# Side-chain changes in a nanobody designed against a DUF507 protein

The target is a DUF507 domain-containing protein from Nitrospirota.

Target sequence, possibly a single domain: MRLAKERVHHMAESVIARLHELGYLEVTGDRKALRDSLEQTMTEELAVEDRLNAEVRRMMQPYERQIEQGQVDYQKMFTMIKQKLVRERGIIL

Starting nanobody, numbered sequentially rather than by an antibody scheme: QVQLQESGGGLVQAGGSLRLSCAASGNSFSLFLLGWYRQAPGKEREFVAAIFDNGYPFYADSVKGRFTISRDNAKNTVYLQMNSLKPEDTAVYYCASLLTGYWGQGTQVTVSS

Structure prediction before any mutation:
Amino acid sequence: MRLAKERVHHMAESVIARLHELGYLEVTGDRKALRDSLEQTMTEELAVEDRLNAEVRRMMQPYERQIEQGQVDYQKMFTMIKQKLVRERGIIL
Amino acid sequence: QVQLQESGGGLVQAGGSLRLSCAASGNSFSLFLLGWYRQAPGKEREFVAAIFDNGYPFYADSVKGRFTISRDNAKNTVYLQMNSLKPEDTAVYYCASLLTGYWGQGTQVTVSS
């Protein structure tokens, strides 16, 4: 499930604030640019799962008849293919 | 690339049984979901059965209860046990790597009355 942009923005702000509190971050430059860069990076990483899910759905399209006929559990097939791809590609979810 | 070699086809009387084998080779993903299609003369190729590498199978309605798919991962071999055969099961049976779209040369199964 994709996170809303507002939630990703809030998470990025929280991470920067926490690192600053712990003394790991000195914010002497453009704080907005740092926050925007982190937010963009987080958005790109969280989109990995959405792209993976879409790829699995495309692989399942040739078997829609079997799924509609109840011969195949859609969720079980989806999960097995997704887990195989995660292992093969080393994806972190 | 995947390589698929079917065997075990032949002539059998209606009500009889036959076991098909498919020796498969390829990368882990190409061997992940293996199965069988069949094509009778003048008809389109139709799905028969498939099996994941963890042993989870699924079947077309027309063969459910009569055919059993299985696999031996140590040998990379898939089997189709066909029981209670009918003349309408007569076809060329193809082993397939379902997620990659490759399949073999086929083996003829003929069911006589």

All structures, and every gain, loss or lack of change in binding, are computed estimates rather than measurements.

## The CDR2 loop and its flank

The first design makes the change D53S in the binder's CDR2. The starting sequence serves as the reference, and since it cannot be placed reliably on the target, Asp53 has no assignable contacts. The variant is predicted to bind less tightly than the reference. Its placement is also uncertain, so the cost of losing this negative charge has no structural explanation here.

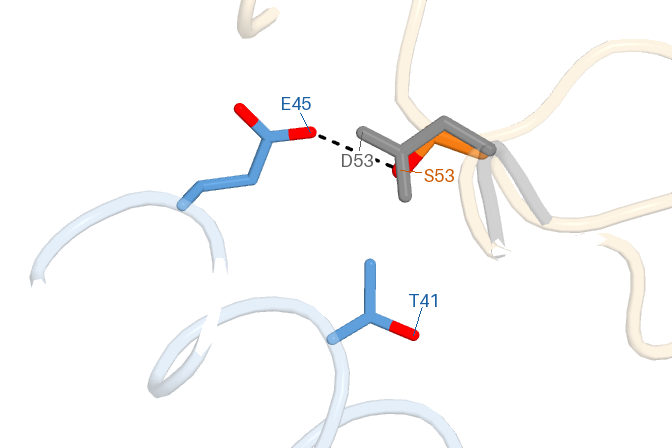
D53S near target Thr41 and Glu45, with the old binder laid onto the new pose, the old side chain gray, the new one orange and target residues blue. In every panel, a dashed line is a polar contact in that particular model; a bond that most other predictions lack is treated as absent in the text.

F58H alters another CDR2 residue whose partners are unknown. This change weakens predicted binding. No dependable pose emerges, although histidine's smaller, more polar ring may be a poor substitute for a hydrophobic one.

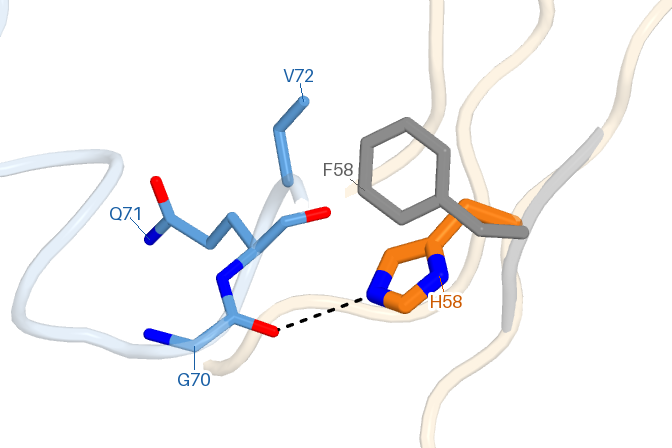
F58H near target Gly70, Gln71 and Val72, with the old binder laid onto the new pose.

F58M replaces the same ring with a flexible, nonpolar chain. When it is introduced into the reference, computed binding holds roughly steady, and the change is not kept. The pose remains unresolved, but the contrast with histidine suggests that hydrophobicity matters more than aromaticity at this position.

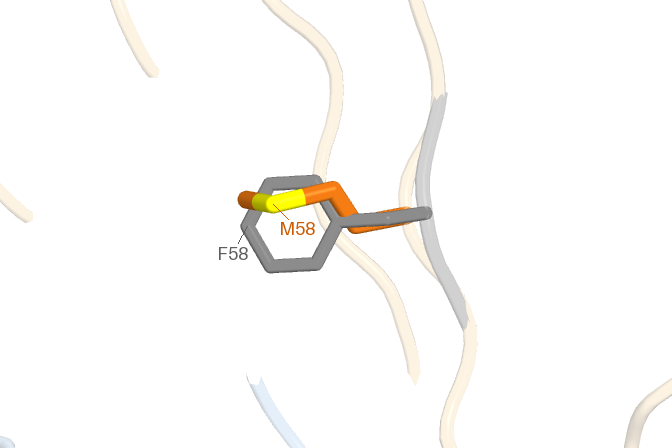
F58M, with the old binder laid onto the new pose and no target residue near enough to draw.

P57S changes the neighbouring proline, which likewise has no known contacts. It renders the modelled binder far stickier toward the target, and this design becomes the reference. The complex now has a credible pose, yet Ser57 makes no consistent contact with the target. The benefit is probably indirect: removing proline's backbone constraint may let CDR2 present its other side chains more favourably.

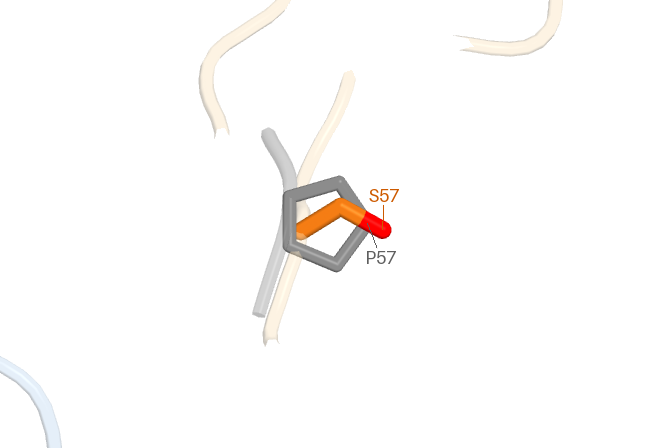
P57S, with no target residue near enough to draw.

## Binder position 52 and the target's Met77 and Met80

In the new reference, Phe52 of CDR2 rests against the target's helical residues Met77 and Met80. Under F52W, the interface is expected to become much weaker. The variant has no reliable pose, perhaps because the larger indole does not fit the space that the phenyl ring occupies.

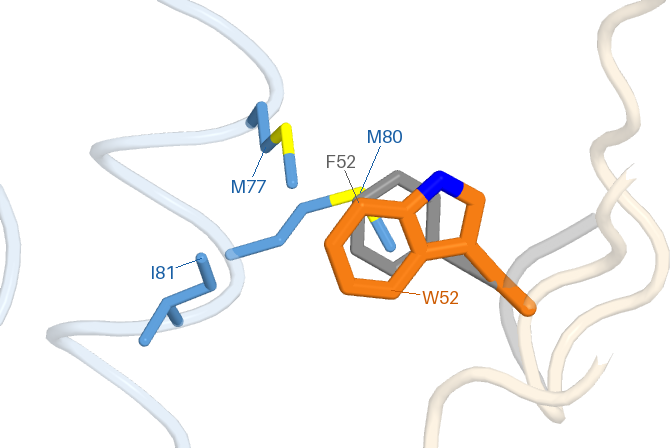
F52W beside target Met77, Met80 and Ile81.

F52Y keeps the ring that meets these two methionines and adds only a hydroxyl. The variant is predicted to bind far less tightly than the reference, and it too lacks a dependable placement. The hydroxyl may crowd the site or be buried without a hydrogen-bonding partner. Aromatic character alone appears insufficient.

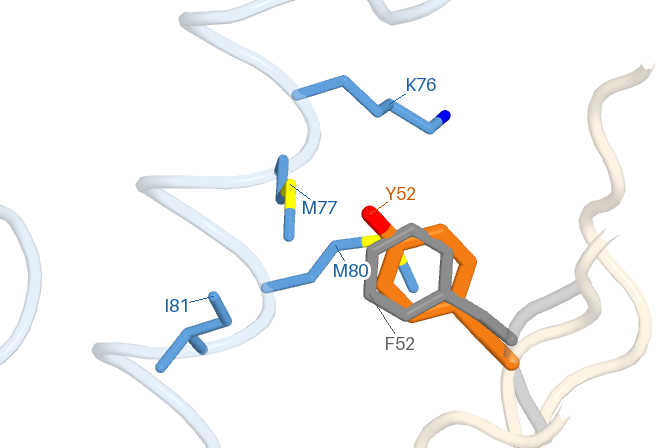
F52Y beside target Lys76, Met77, Met80 and Ile81.

F52R puts a long, positively charged side chain in place of the same ring. It greatly weakens computed binding and leaves the pose undetermined. A likely reason is that methionines offer nothing to compensate a charged group for the water it would lose.

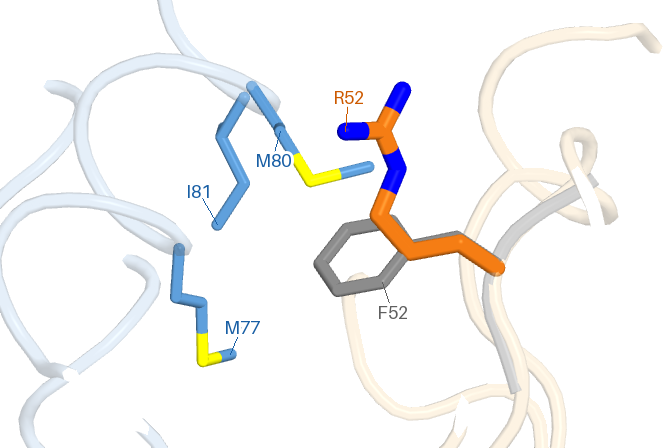
F52R laid onto the earlier design's pose, beside target Met77, Met80 and Ile81.

## CDR1 and CDR3 positions

L33F/L34M/S57T combines two changes in CDR1 with one in CDR2. In the reference, Leu33 only grazes the target's Met77, while Leu34 and Ser57 have no persistent contacts. When the three are introduced, predicted binding declines.

Phe33 now lies against Met77, whereas Met34 and Thr57 stay out of steady contact. Elsewhere, the binder's Phe47 gains contact with target Gln71 and its Phe58 with target Asp73, but its Tyr56 loses Met80. The new packing may not make up for that loss, though no single change can be blamed.

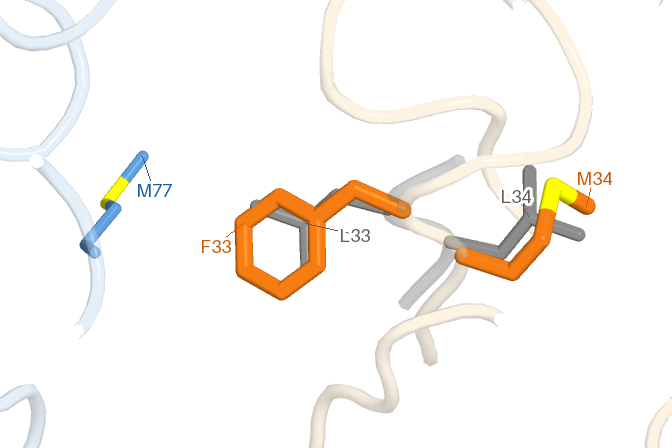
L33F and L34M, with target Met77.

G101E adds an acidic side chain in CDR3, where Gly101 has no lasting contact with the target. It leaves the modelled binder about as sticky as before and is not adopted. Glu101 also finds no steady partner, which is consistent with a tolerant position outside the main contact area.

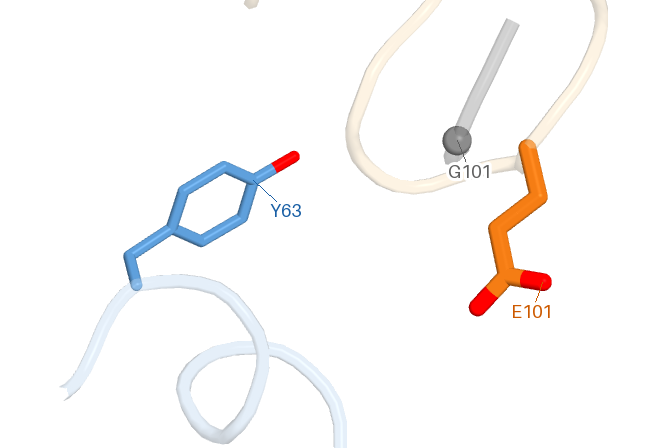
G101E, with target Tyr63.

F29G removes a CDR1 ring that sits against the target's Met59, Lys84 and Leu85. Under this change, the predicted interface becomes much weaker, and the binder can no longer be placed with confidence. Phe29 probably acts as a hydrophobic anchor across these helical residues. Glycine supplies none of that surface and may also loosen the loop.

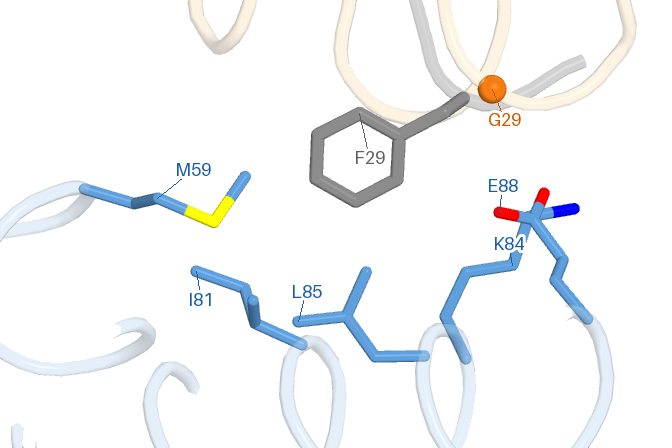
F29G, with target Met59, Ile81, Lys84, Leu85 and Glu88.

## The Met77–Lys84 helical face

F52T substitutes a small, polar, branched residue for the CDR2 ring that touches target Met77 and Met80. The variant is predicted to bind far less tightly than the reference. Thr52 still reaches Met77 but not Met80, suggesting that it is too short to span both. CDR1 contacts also shift: Phe29 gains packing against the target's Glu88, while Ser28 loses its hydrogen bond to that residue.

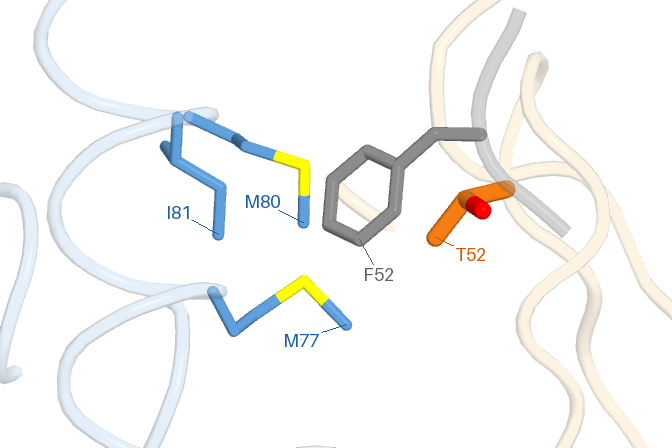
F52T beside target Met77, Met80 and Ile81.

F32V/F52P/G101N changes all three CDR loops. In the reference, Phe32 lies against target Met80, Ile81 and Lys84, Phe52 covers Met77 and Met80, and Gly101 has no steady partner. The combination greatly weakens computed binding and yields no trustworthy pose. Losing two rings from the same helical face is a plausible cause. However, the other Phe52 substitutions are severe on their own, so this design does not establish the importance of Phe32.

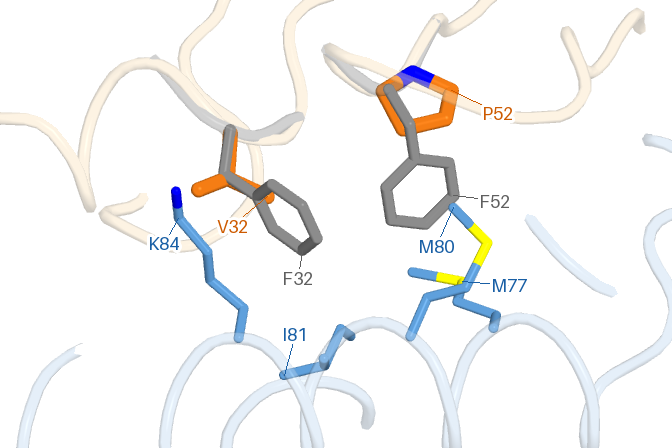
F32V and F52P laid onto the earlier design's pose, with target Met77, Met80, Ile81 and Lys84.

F52V offers the methionine pair a small, wholly nonpolar side chain in place of the ring. When it is introduced into the reference, predicted binding falls sharply and the placement becomes uncertain. Valine resembles threonine without the hydroxyl, so polarity alone is unlikely to explain the threonine result. Reach and shape seem to matter as well.

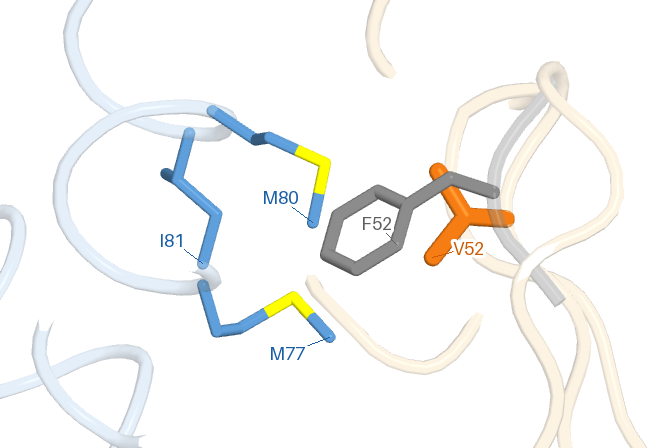
F52V beside target Met77, Met80 and Ile81.

F52A reduces the side chain facing Met77 and Met80 to a methyl group. It makes the modelled binder far less sticky, again without a reliable pose. With larger, smaller and more polar replacements all faring poorly, the site appears to require a close match to phenylalanine in both shape and hydrophobicity.

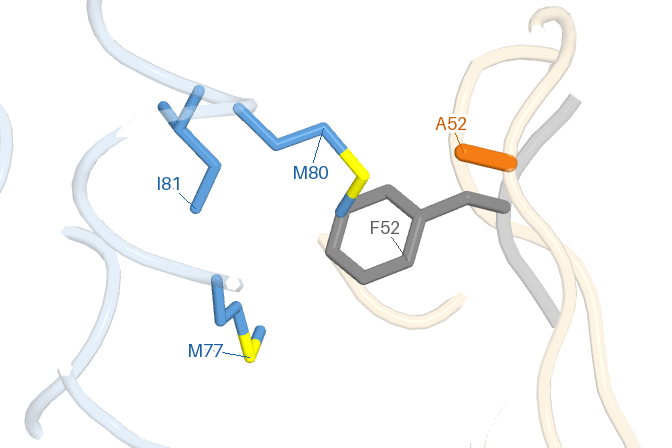
F52A beside target Met77, Met80 and Ile81.

## CDR3 and the target's Pro62–Tyr63 loop

L34M/T100V/G101E alters one CDR1 residue and two in CDR3, none of which touches the target consistently in the reference. Under these changes, the interface is expected to become stronger, and all three pass into the new reference.

Met34 and Val100 still have no steady target contact, and Glu101 only brushes the target's Pro62, so the contacts explain little. G101E was about neutral alone, and L34M has appeared only in combinations. An effect on loop conformation is possible, but the gain belongs to the set as a whole.

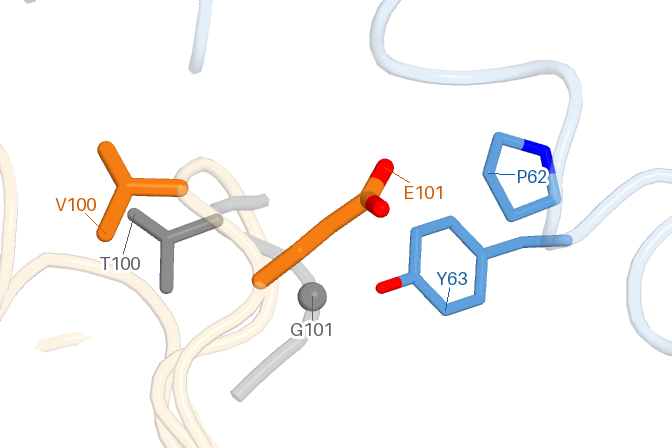
G101E and T100V, with target Pro62 and Tyr63.

L98G removes a CDR3 side chain that packs against the target's Tyr63, at a position whose backbone also hydrogen-bonds to that tyrosine. The variant is predicted to bind more tightly than the reference and is kept. Gly98 retains the backbone hydrogen bond, while the binder's Leu33 and Phe58 now pack against Tyr63. The leucine may have been keeping the tyrosine from settling against these two residues.

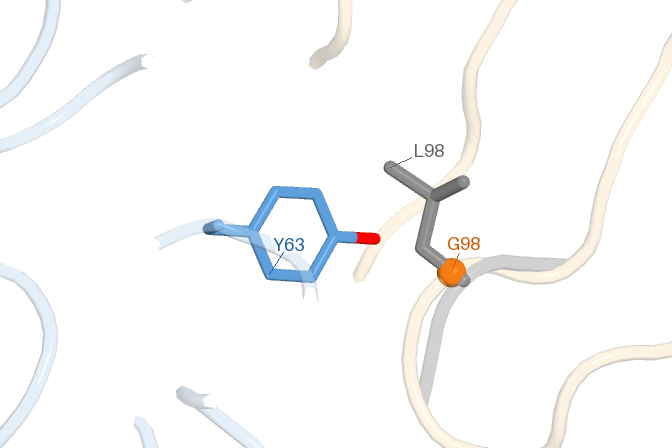
L98G, with target Tyr63.

## The interface as a whole

The best design carries L34M/P57S/L98G/T100V/G101E. It is predicted to bind far better than the starting nanobody, although its modelled interface is only moderately certain.

Final sequence: QVQLQESGGGLVQAGGSLRLSCAASGNSFSLFLMGWYRQAPGKEREFVAAIFDNGYSFYADSVKGRFTISRDNAKNTVYLQMNSLKPEDTAVYYCASGLVEYWGQGTQVTVSS

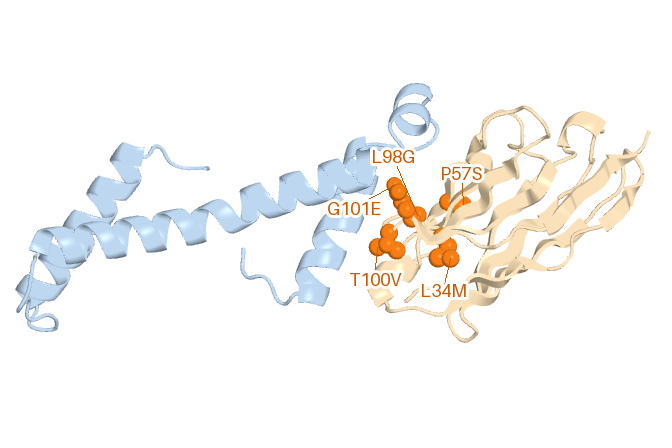
The final complex, with the target pale blue, the binder pale orange and side chains that differ from the start shown as orange spheres.

The predictions favour hydrophobic coverage of the target's helical face. The best-supported requirements are phenylalanine at binder position 52, across Met77 and Met80, and a substantial side chain at 29, where phenylalanine meets Met59, Ile81, Lys84 and Leu85. The binder's Phe32 covers Met80, Ile81 and Lys84, its Leu99 touches Ile81, and its Tyr56 lies against Val72, Lys76 and Met80, though none of these three is tested alone.

Polar contacts border this patch. The binder's Ser28 hydrogen-bonds to target Lys84 and Glu88, and its Asp53 forms a salt bridge with Lys84, in keeping with the earlier preference for aspartate over serine.

Around the target's Tyr63, the models favour glycine at binder position 98, with its backbone hydrogen bond, and nonpolar packing from Leu33 and Phe58. Phe58 also meets target Gln66 and Val72, and the framework's Phe47 adds a contact with Gln66. Away from direct contact, serine at 57 and the combination of Met34, Val100 and Glu101 appear to support the interface indirectly.

The predictions argue against replacing Phe52, even with tyrosine, and against glycine at 29 or proline at 57. On the less certain evidence of the starting sequence, they also disfavour serine at 53 and histidine at 58.